Fitting a nanobody to a PemK/MazF family toxin

The site on this bacterial type II toxin-antitoxin PemK/MazF family toxin posed a mixed chemical problem. Its loops and helices set nonpolar side chains among amides, charges and exposed backbone, so a binder had to cover greasy surface without stranding polar groups away from water. Whether each edit strengthened or weakened binding was a computed prediction, as were the structures, and nothing was checked by experiment.

Target sequence: MPSTTTYEFGNVLLVPFPLSDQSTNKKRPAVVISSGAYHQAHPDLILIAVTSQISTPRFGDLIIQDWQSAGLLKASMIKPAITTIEQKLVIRKLGTLQSSDQQDLHQLLQTILGI

Starting nanobody: QVQLQESGGGLVQPGSSLRLSCAASGFDFSGYIMHWVRQAPGKGPEWVSSIDNDGGTTNYATSVKGRFSISRDNPSKTLYLQMNSLRPEDSAVYYCARISGVIGDGLLGPGSYRGQGTQVTVSS

The predicted pose of the binder on its target:
């Protein structure tokens, strides 16, 4: 099968991300955690949230080491907030996590998911 | 190799101020978010404060907000914590830390570094 998807694990995307405050439609960075095989079989992406609001680090957060090389504008962390969106809703690809941050992301998923 | 060295602790009375310093070497200091963490006897580590790469964004634990101020001087590779209105419950060993990667139960994950710490004792 020819691949038409451009999304892979570790891609950093700008997406419309739902918030608890229903009055805002914010665009937010998120990281792809679904596989290329999943993207070829489904119209969706599975994403994990990114924030530049460096607050109290909590169990299940990931502090991104090389945020600038990943296409983020500020020091950022990954929060354990996972959601699914349609691939067509992606606003823009910002970049890709560097290999050390992808290894940390793999560790994070093992830490917060029952796998 | 990463080295972090804290100083400026001491024994003080409640209501006093102290300024902690942390000298960093062996890494690109200006490329990292820096943190203060403290640990009282018999307790787990407690995150105190963070400051982003250029000092533009700071964050504080609720227990210290309004009393403590974090700052950094990137040319001298030095991190600071100004502690005002000190209370007995602030007594702890204070660590300067470079925290990265997955945050586990102890605040420090693989690839995180801290110094040997500096003792702050607030005694009535």
């Amino acid at each position: 099968m020819p691949s038409t998807t451009t999304y892979e694990f570790g891609n950093v995307l700008l997406v419309p991300f739902p918030l608890s405050d229903q009055s805002t439609n914010k665009k937010r960075p998120a990281v792809v955690i679904s596989s290329g095989a999943y993207h070829q079989a489904h119209p969706d992406l599975i994403l994990i949230a990114v924030t530049s609001q460096i607050s109290t680090p909590r169990f299940g957060d990931l502090i991104i080491q090389d945020w600038q090389s990943a296409g983020l504008l500020k020091a950022s962390m990954i929060k354990p907030a996972i959601t699914t969106i349609e691939q067509k809703l992606v606003i823009r690809k910002l970049g890709t996590l560097q290999s050390s941050d992808q290894q940390d992301l793999h560790q994070l998923l093992q830490t917060i998911l029952g796998i | 190799q990463v080295q972090l060295q804290e100083s400026g602790g001491g024994l003080v009375q409640p209501g006093s101020s102290l300024r902690l310093s942390c000298a960093a070497s062996g890494f690109d200091f200006s490329g990292y978010i820096m943190h203060w963490v403290r640990q009282a006897p018999g307790k787990g580590p407690e995150w105190v404060s963070s400051i982003d790469n250029d000092g533009g964004t700071t964050n504080y634990a609720t227990s210290v907000k309004g009393r403590f101020s974090i700052s950094r001087d990137n040319p001298s590779k030095t991190l600071y914590l100004q502690m005002n209105s000190l209370r007995p419950e602030d007594s702890a060993v204070y660590y300067c830390a470079r925290i990265s990667g997955v945050i586990g139960d102890g605040l420090l994950g693989p690839g995180s570094y801290r110094g040997q710490g500096t003792q702050v004792t607030v005694s009535s």

Numbering is sequential along each chain, without an antibody scheme. At the start, the nanobody's CDR3 loop made backbone hydrogen bonds to target G60, D61 and I63, with CDR1, CDR2 and framework W47 alongside. Each trial edited the best design so far, called the working design.

1. G104→Y changed a CDR3 glycine that grazed target F59. Predicted affinity was essentially unchanged, and the edit was not kept. The tyrosine hydrogen-bonded to target Q107, and binder N53 to target W67, but these bonds perhaps only repaid the cost of displacing water.

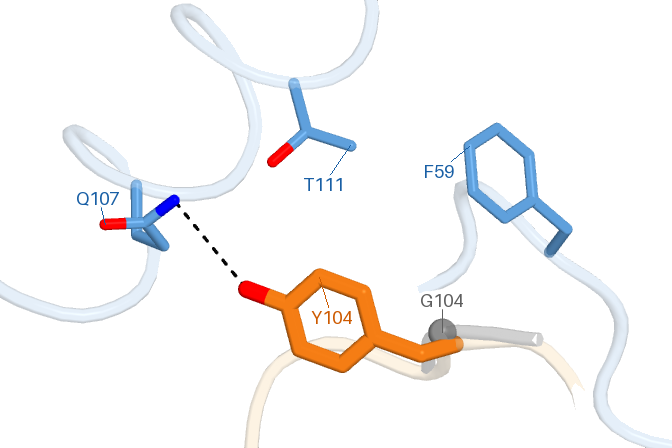
G104→Y is shown near target F59, Q107 and T111, with the old side chain gray, the new one orange and target residues blue. Here and below, any dashes link polar atoms that lie close in one sampled model; the discussion ignores those that don't recur across predictions.

2. I99→F replaced a CDR3 isoleucine resting against target I63. The variant was predicted to bind more weakly and was set aside. No reliable pose emerged, so contacts could not explain the loss.

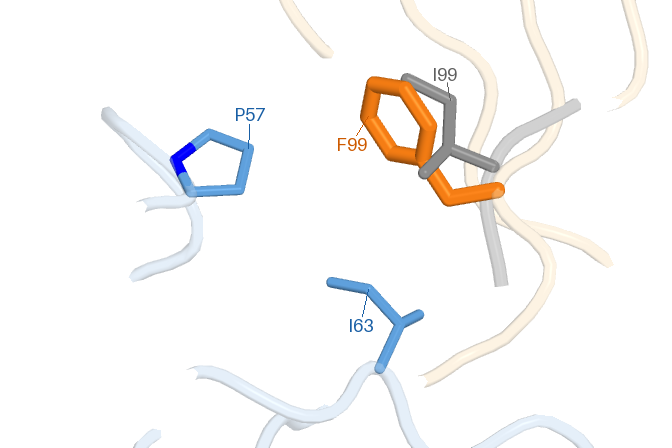
I99→F is shown with target P57 and I63.

3. I103→R + D105→W altered CDR3, where I103 lay against target P57, R58, D61 and I63, and D105 skimmed target F59. Predicted affinity fell sharply. The pose was uncertain, but losing a well-packed isoleucine may have contributed.

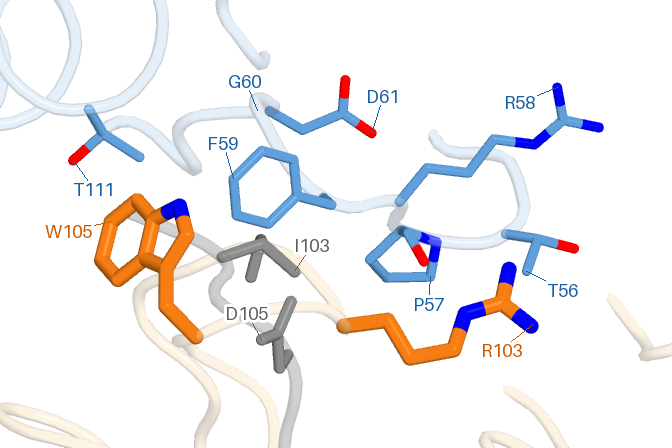
I103→R + D105→W is overlaid on the earlier pose, beside target T56 through D61.

4. I99→L + I103→T changed both CDR3 isoleucines touching target I63. The pair was predicted to be severely damaging. No dependable pose resulted, though altered branching and reduced nonpolar surface could each have loosened the fit.

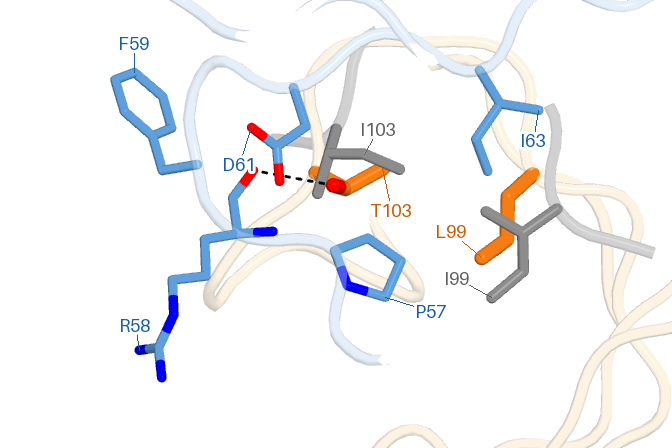
I99→L + I103→T is shown with target P57, R58, D61 and I63.

5. D28→N + G101→F changed a CDR1 aspartate without lasting target contact and a CDR3 glycine bonded backbone to backbone with target I63. Predicted affinity rose, and both edits entered the working design. Binder F101 covered target L62, D104 and Q107, while binder V102 left target L62, Q107 and L108. Binder I33 and N53 gained hydrogen bonds to target Q65. Since N28 stayed off the interface, the ring seemed the likelier cause, though neither edit was tested alone.

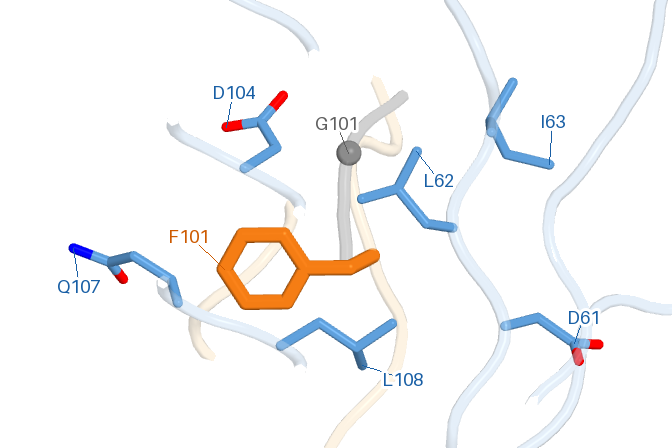
G101→F is shown with target L62, I63, D104 and Q107.

6. I33→F + I99→F enlarged a CDR1 and a CDR3 residue, each touching target I63 and bonding through its backbone to target Q65. The variant was predicted to bind far more tightly and became the working design. Both bonds survived, F33 spread across target I63, Q65 and W67, and F99 reached target P57. Binder S100 also gained a hydrogen bond to target Q65. The rings probably filled the interface better, but given trial 2, any benefit from F99 apparently depended on its neighbours.

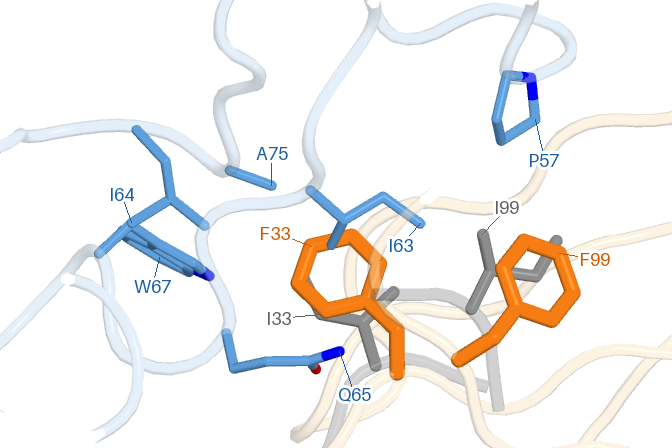
I33→F + I99→F is shown with target P57, I63, Q65 and W67.

7. F33→V + F99→I exchanged the rings lying on target I63, Q65, W67 and P57 for branched side chains. Predicted affinity fell steeply. Of those packing contacts, only V33 against target I63 remained, and binder S100 lost its bond to target Q65. The smaller pair probably left the surface underfilled.

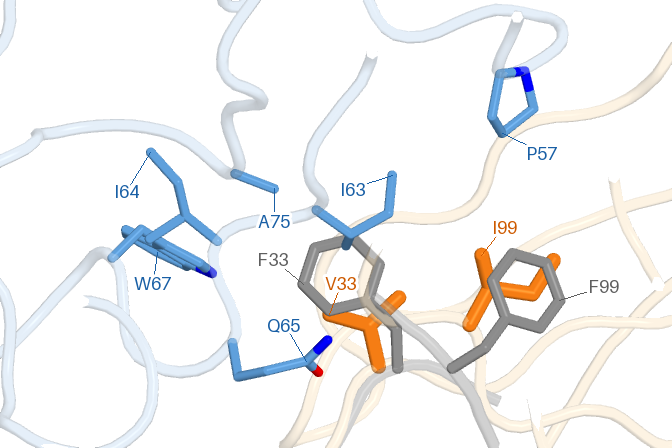
F33→V + F99→I is shown with target P57, I63, Q65 and W67.

8. F101→N + P110→Y changed two CDR3 residues touching target Q107, with F101 also covering target L62 and L108. Much weaker binding was predicted. The nanobody could not be placed reliably, but an amide would plausibly suit those leucines less than a ring.

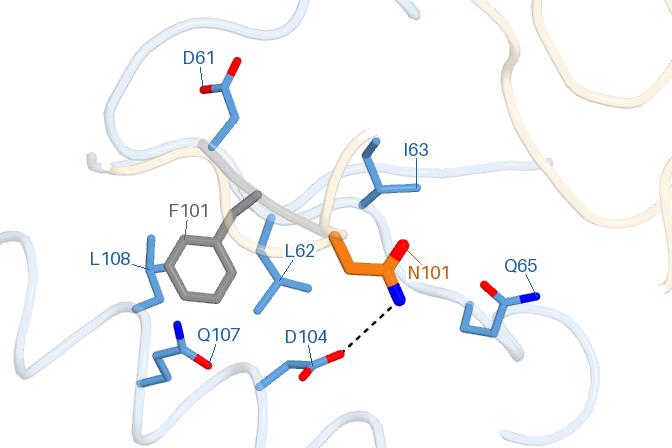
F101→N is shown with target L62, Q107 and L108.

9. D52→S shortened a CDR2 residue lying against target A75. The edit was predicted to be advantageous and joined the working design. Serine only brushed that alanine, but binder N53 regained a bond to the target Q65 backbone, and binder F99 reached target I63. Removing a charge beside nonpolar surface may have let the neighbouring residues settle.

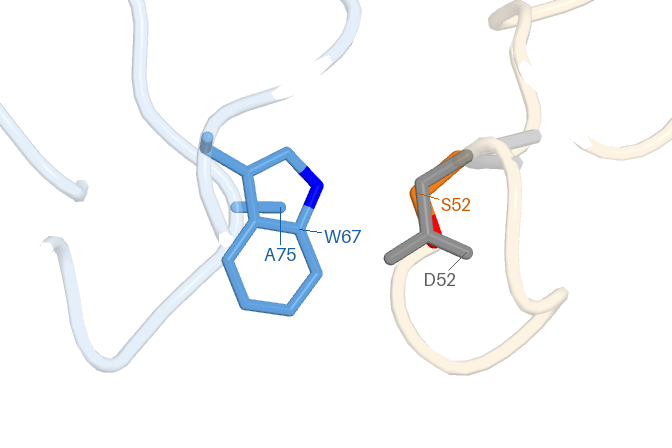
D52→S is shown with target W67 and A75.

10. Y32→P + S100→E changed a CDR1 tyrosine resting on target Q65 and a CDR3 serine hydrogen-bonded to target I63, Q65 and D104. Predicted affinity fell greatly. No pose was trustworthy; proline might have distorted CDR1, or target D104 might have repelled the glutamate.

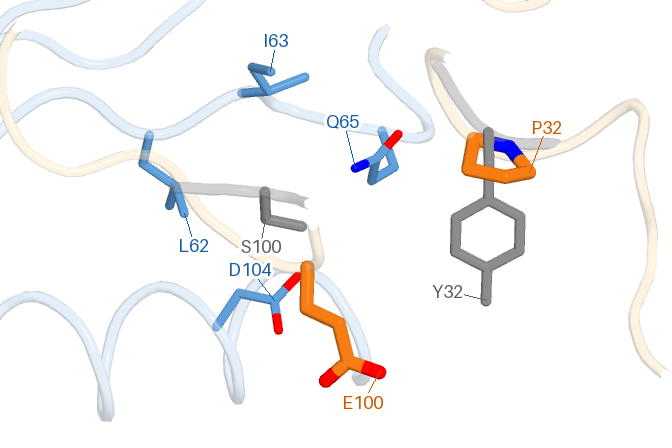
Y32→P + S100→E is overlaid on the earlier pose, near target I63, Q65 and D104.

11. N53→T replaced a CDR2 asparagine hydrogen-bonded to target W67, Q68 and the Q65 backbone. It was predicted to be tolerated, without clear gain, so the working design kept asparagine. Threonine leaned on target W67, and binder F101 reached target T111, suggesting that packing offset the lost bonds.

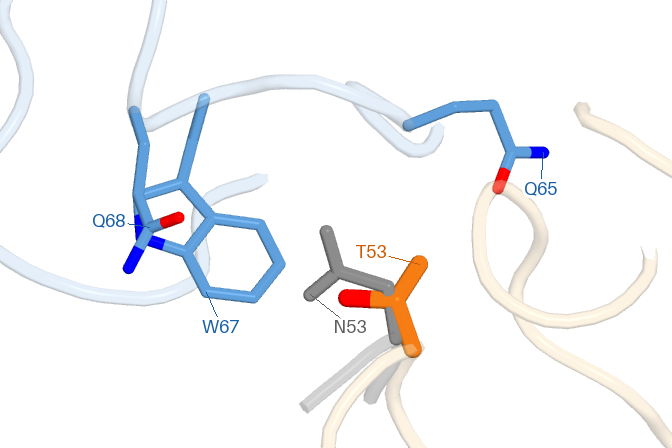
N53→T is shown with target Q65, W67 and Q68.

12. S100→V replaced the serine bonded to target Q65 and D104. This was predicted to be highly damaging. No convincing pose emerged, but valine lacks a hydroxyl and adds bulk, both plausibly unwelcome in a tight polar spot.

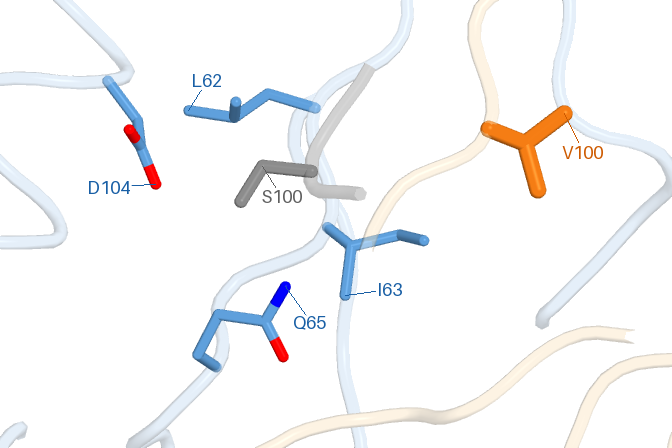
S100→V is overlaid on the earlier pose, near target I63, Q65 and D104.

13. G31→R + F33→L altered CDR1, where G31 grazed target Q65 and F33 covered target I63, Q65, W67 and A75. The variant was predicted to bind far more weakly. With the pose unresolved, either the lost ring or the bulky new charge could have been responsible.

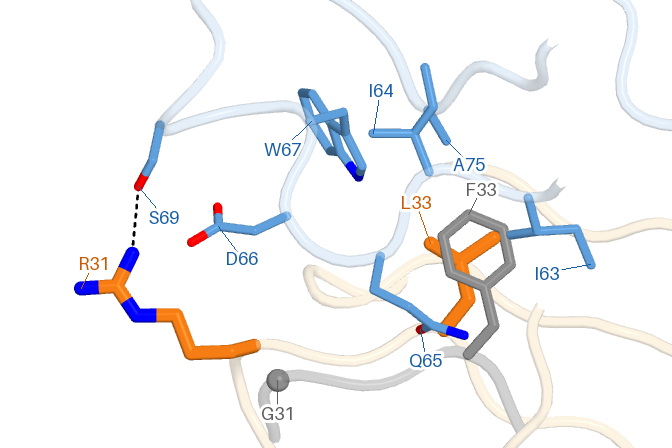
G31→R + F33→L is shown with target I63, Q65, W67 and A75.

14. F33→Y + F99→I added a hydroxyl to the ring beside target W67 and replaced the ring on target P57 and I63. Predicted affinity dropped heavily. Y33 packed only against target I63, and I99 kept just its backbone bond to target Q65. Poor accommodation of the hydroxyl, lost packing at 99, or both may have mattered.

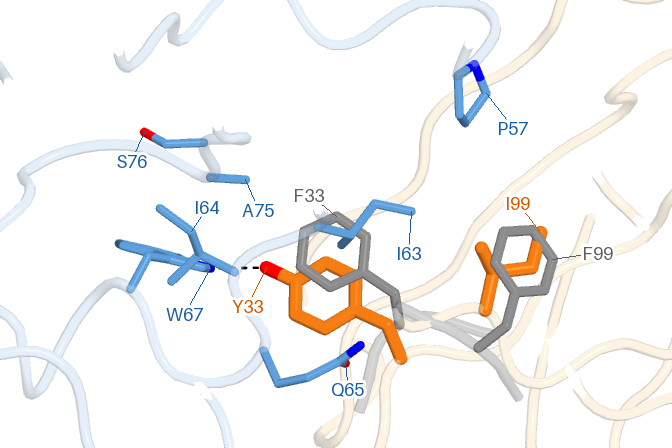
F33→Y + F99→I is shown with target P57, I63, W67 and A75.

15. F33→V + S100→K changed the ring spanning target I63, Q65, W67 and A75 and the serine beside target D104. The combination was predicted to be very damaging. No reliable pose was found, though lost packing or crowding may have outweighed any attraction between lysine and aspartate.

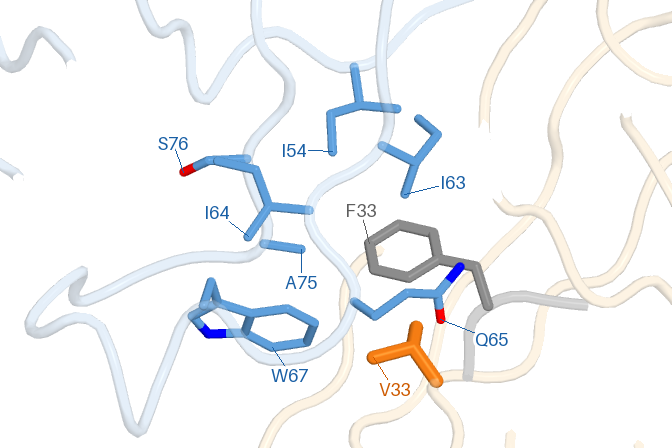
F33→V is shown with target I63, Q65, W67 and A75.

16. N59→I + S100→R replaced a CDR2 asparagine bonded to the backbone of target I54 and S55, and the serine bonded to target Q65 and D104. Predicted affinity fell markedly. Arginine formed a salt bridge with target D104, but I59 lacked asparagine's hydrogen bonds, and binder F33 left target Q65 and W67. The charge pair apparently could not repay those losses.

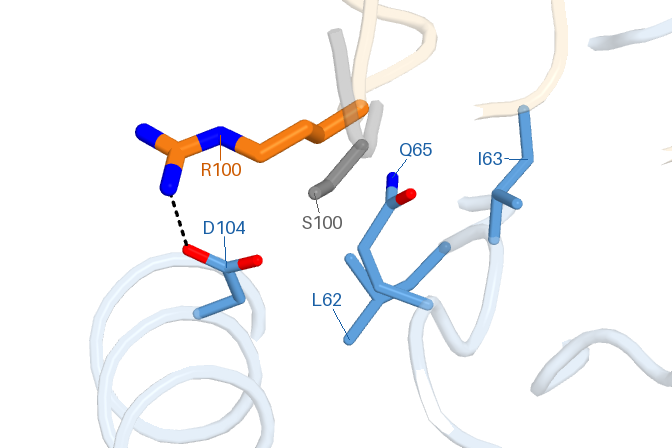
S100→R is shown with target I63, Q65 and D104.

17. F33→T + D54→G changed the ring over target I63, Q65, W67 and A75 and a CDR2 aspartate skimming target W67 and Q68. Far weaker binding was predicted. The nanobody shifted, leaving T33 touching only target Q65 and G54 without a steady partner. The ring may have helped fix the pose, although glycine's flexibility could also have contributed.

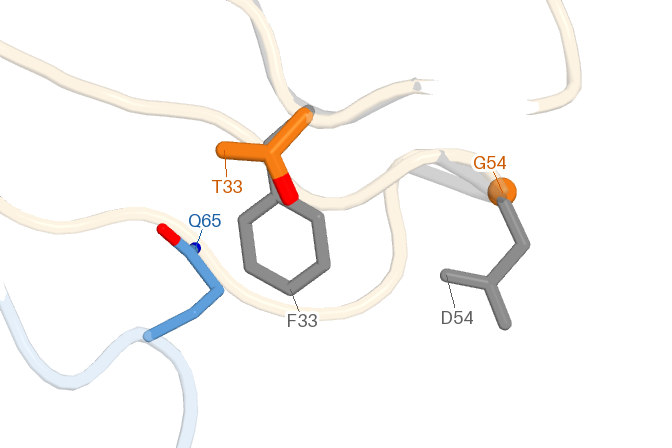
F33→T + D54→G is shown near target Q65, with the old binder overlaid on the new pose.

18. S100→N swapped the hydroxyl between target Q65 and D104 for an amide. Predicted affinity fell sharply. Asparagine kept the same hydrogen-bond partners, yet binder F33 and N53 lost contacts with target Q65, and binder F99 left target I63. Even a modestly larger polar group seemed to displace its neighbours.

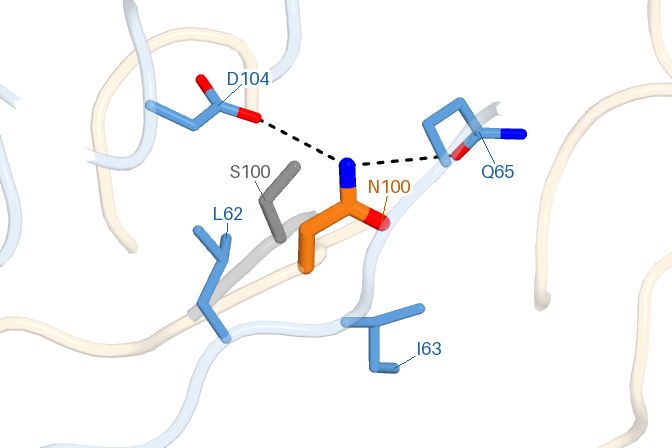
S100→N is shown with target I63, Q65 and D104.

19. N53→L + T57→A altered CDR2, where N53 bonded to target Q65, W67 and Q68, and T57 touched target I54. The pair was predicted to bind much more weakly. Leucine only grazed target Q65 and W67, alanine made no lasting contact, and binder F99 left target I63. Unlike in trial 11, no new packing appeared to compensate.

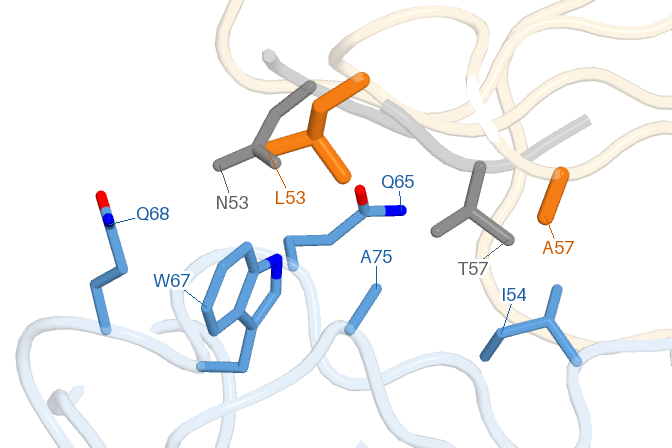
N53→L + T57→A is shown with target I54, Q65, W67 and Q68.

The best design overall came from trial 9. It carried D28→N + I33→F + D52→S + I99→F + G101→F and was predicted to bind far more tightly than the start, with a confidently modelled interface.

Final nanobody: QVQLQESGGGLVQPGSSLRLSCAASGFNFSGYFMHWVRQAPGKGPEWVSSISNDGGTTNYATSVKGRFSISRDNPSKTLYLQMNSLRPEDSAVYYCARFSFVIGDGLLGPGSYRGQGTQVTVSS

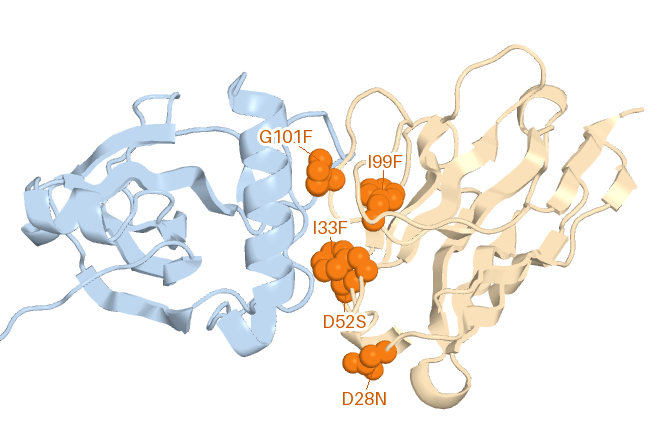
The final complex is shown with the target pale blue, the binder pale orange and side chains differing from the start as orange spheres.

For this target, the predictions favored aromatic packing around a small polar residue. Binder F33 covered target I63, Q65, W67 and A75, binder F99 met target P57 and I63, and binder F101 lay on target L62, Q107 and L108. These rings all arrived in paired edits, and F99 alone lowered the starting design's predicted affinity. Between F99 and F101, serine was preferred for bonding to target Q65 and D104, with even valine or asparagine predicted to be severely damaging.

In the binder's CDR2, the predictions favored serine over aspartate at 52 and accepted asparagine or threonine at 53, while binder W47, T57 and N59 held the target loop from I54 to P57. They disfavored enlarging binder S100, along with combinations that replaced the phenylalanines, removed I103 or stripped CDR2 of hydrogen bonds. A new hydrogen bond or salt bridge did not by itself ensure tighter predicted binding.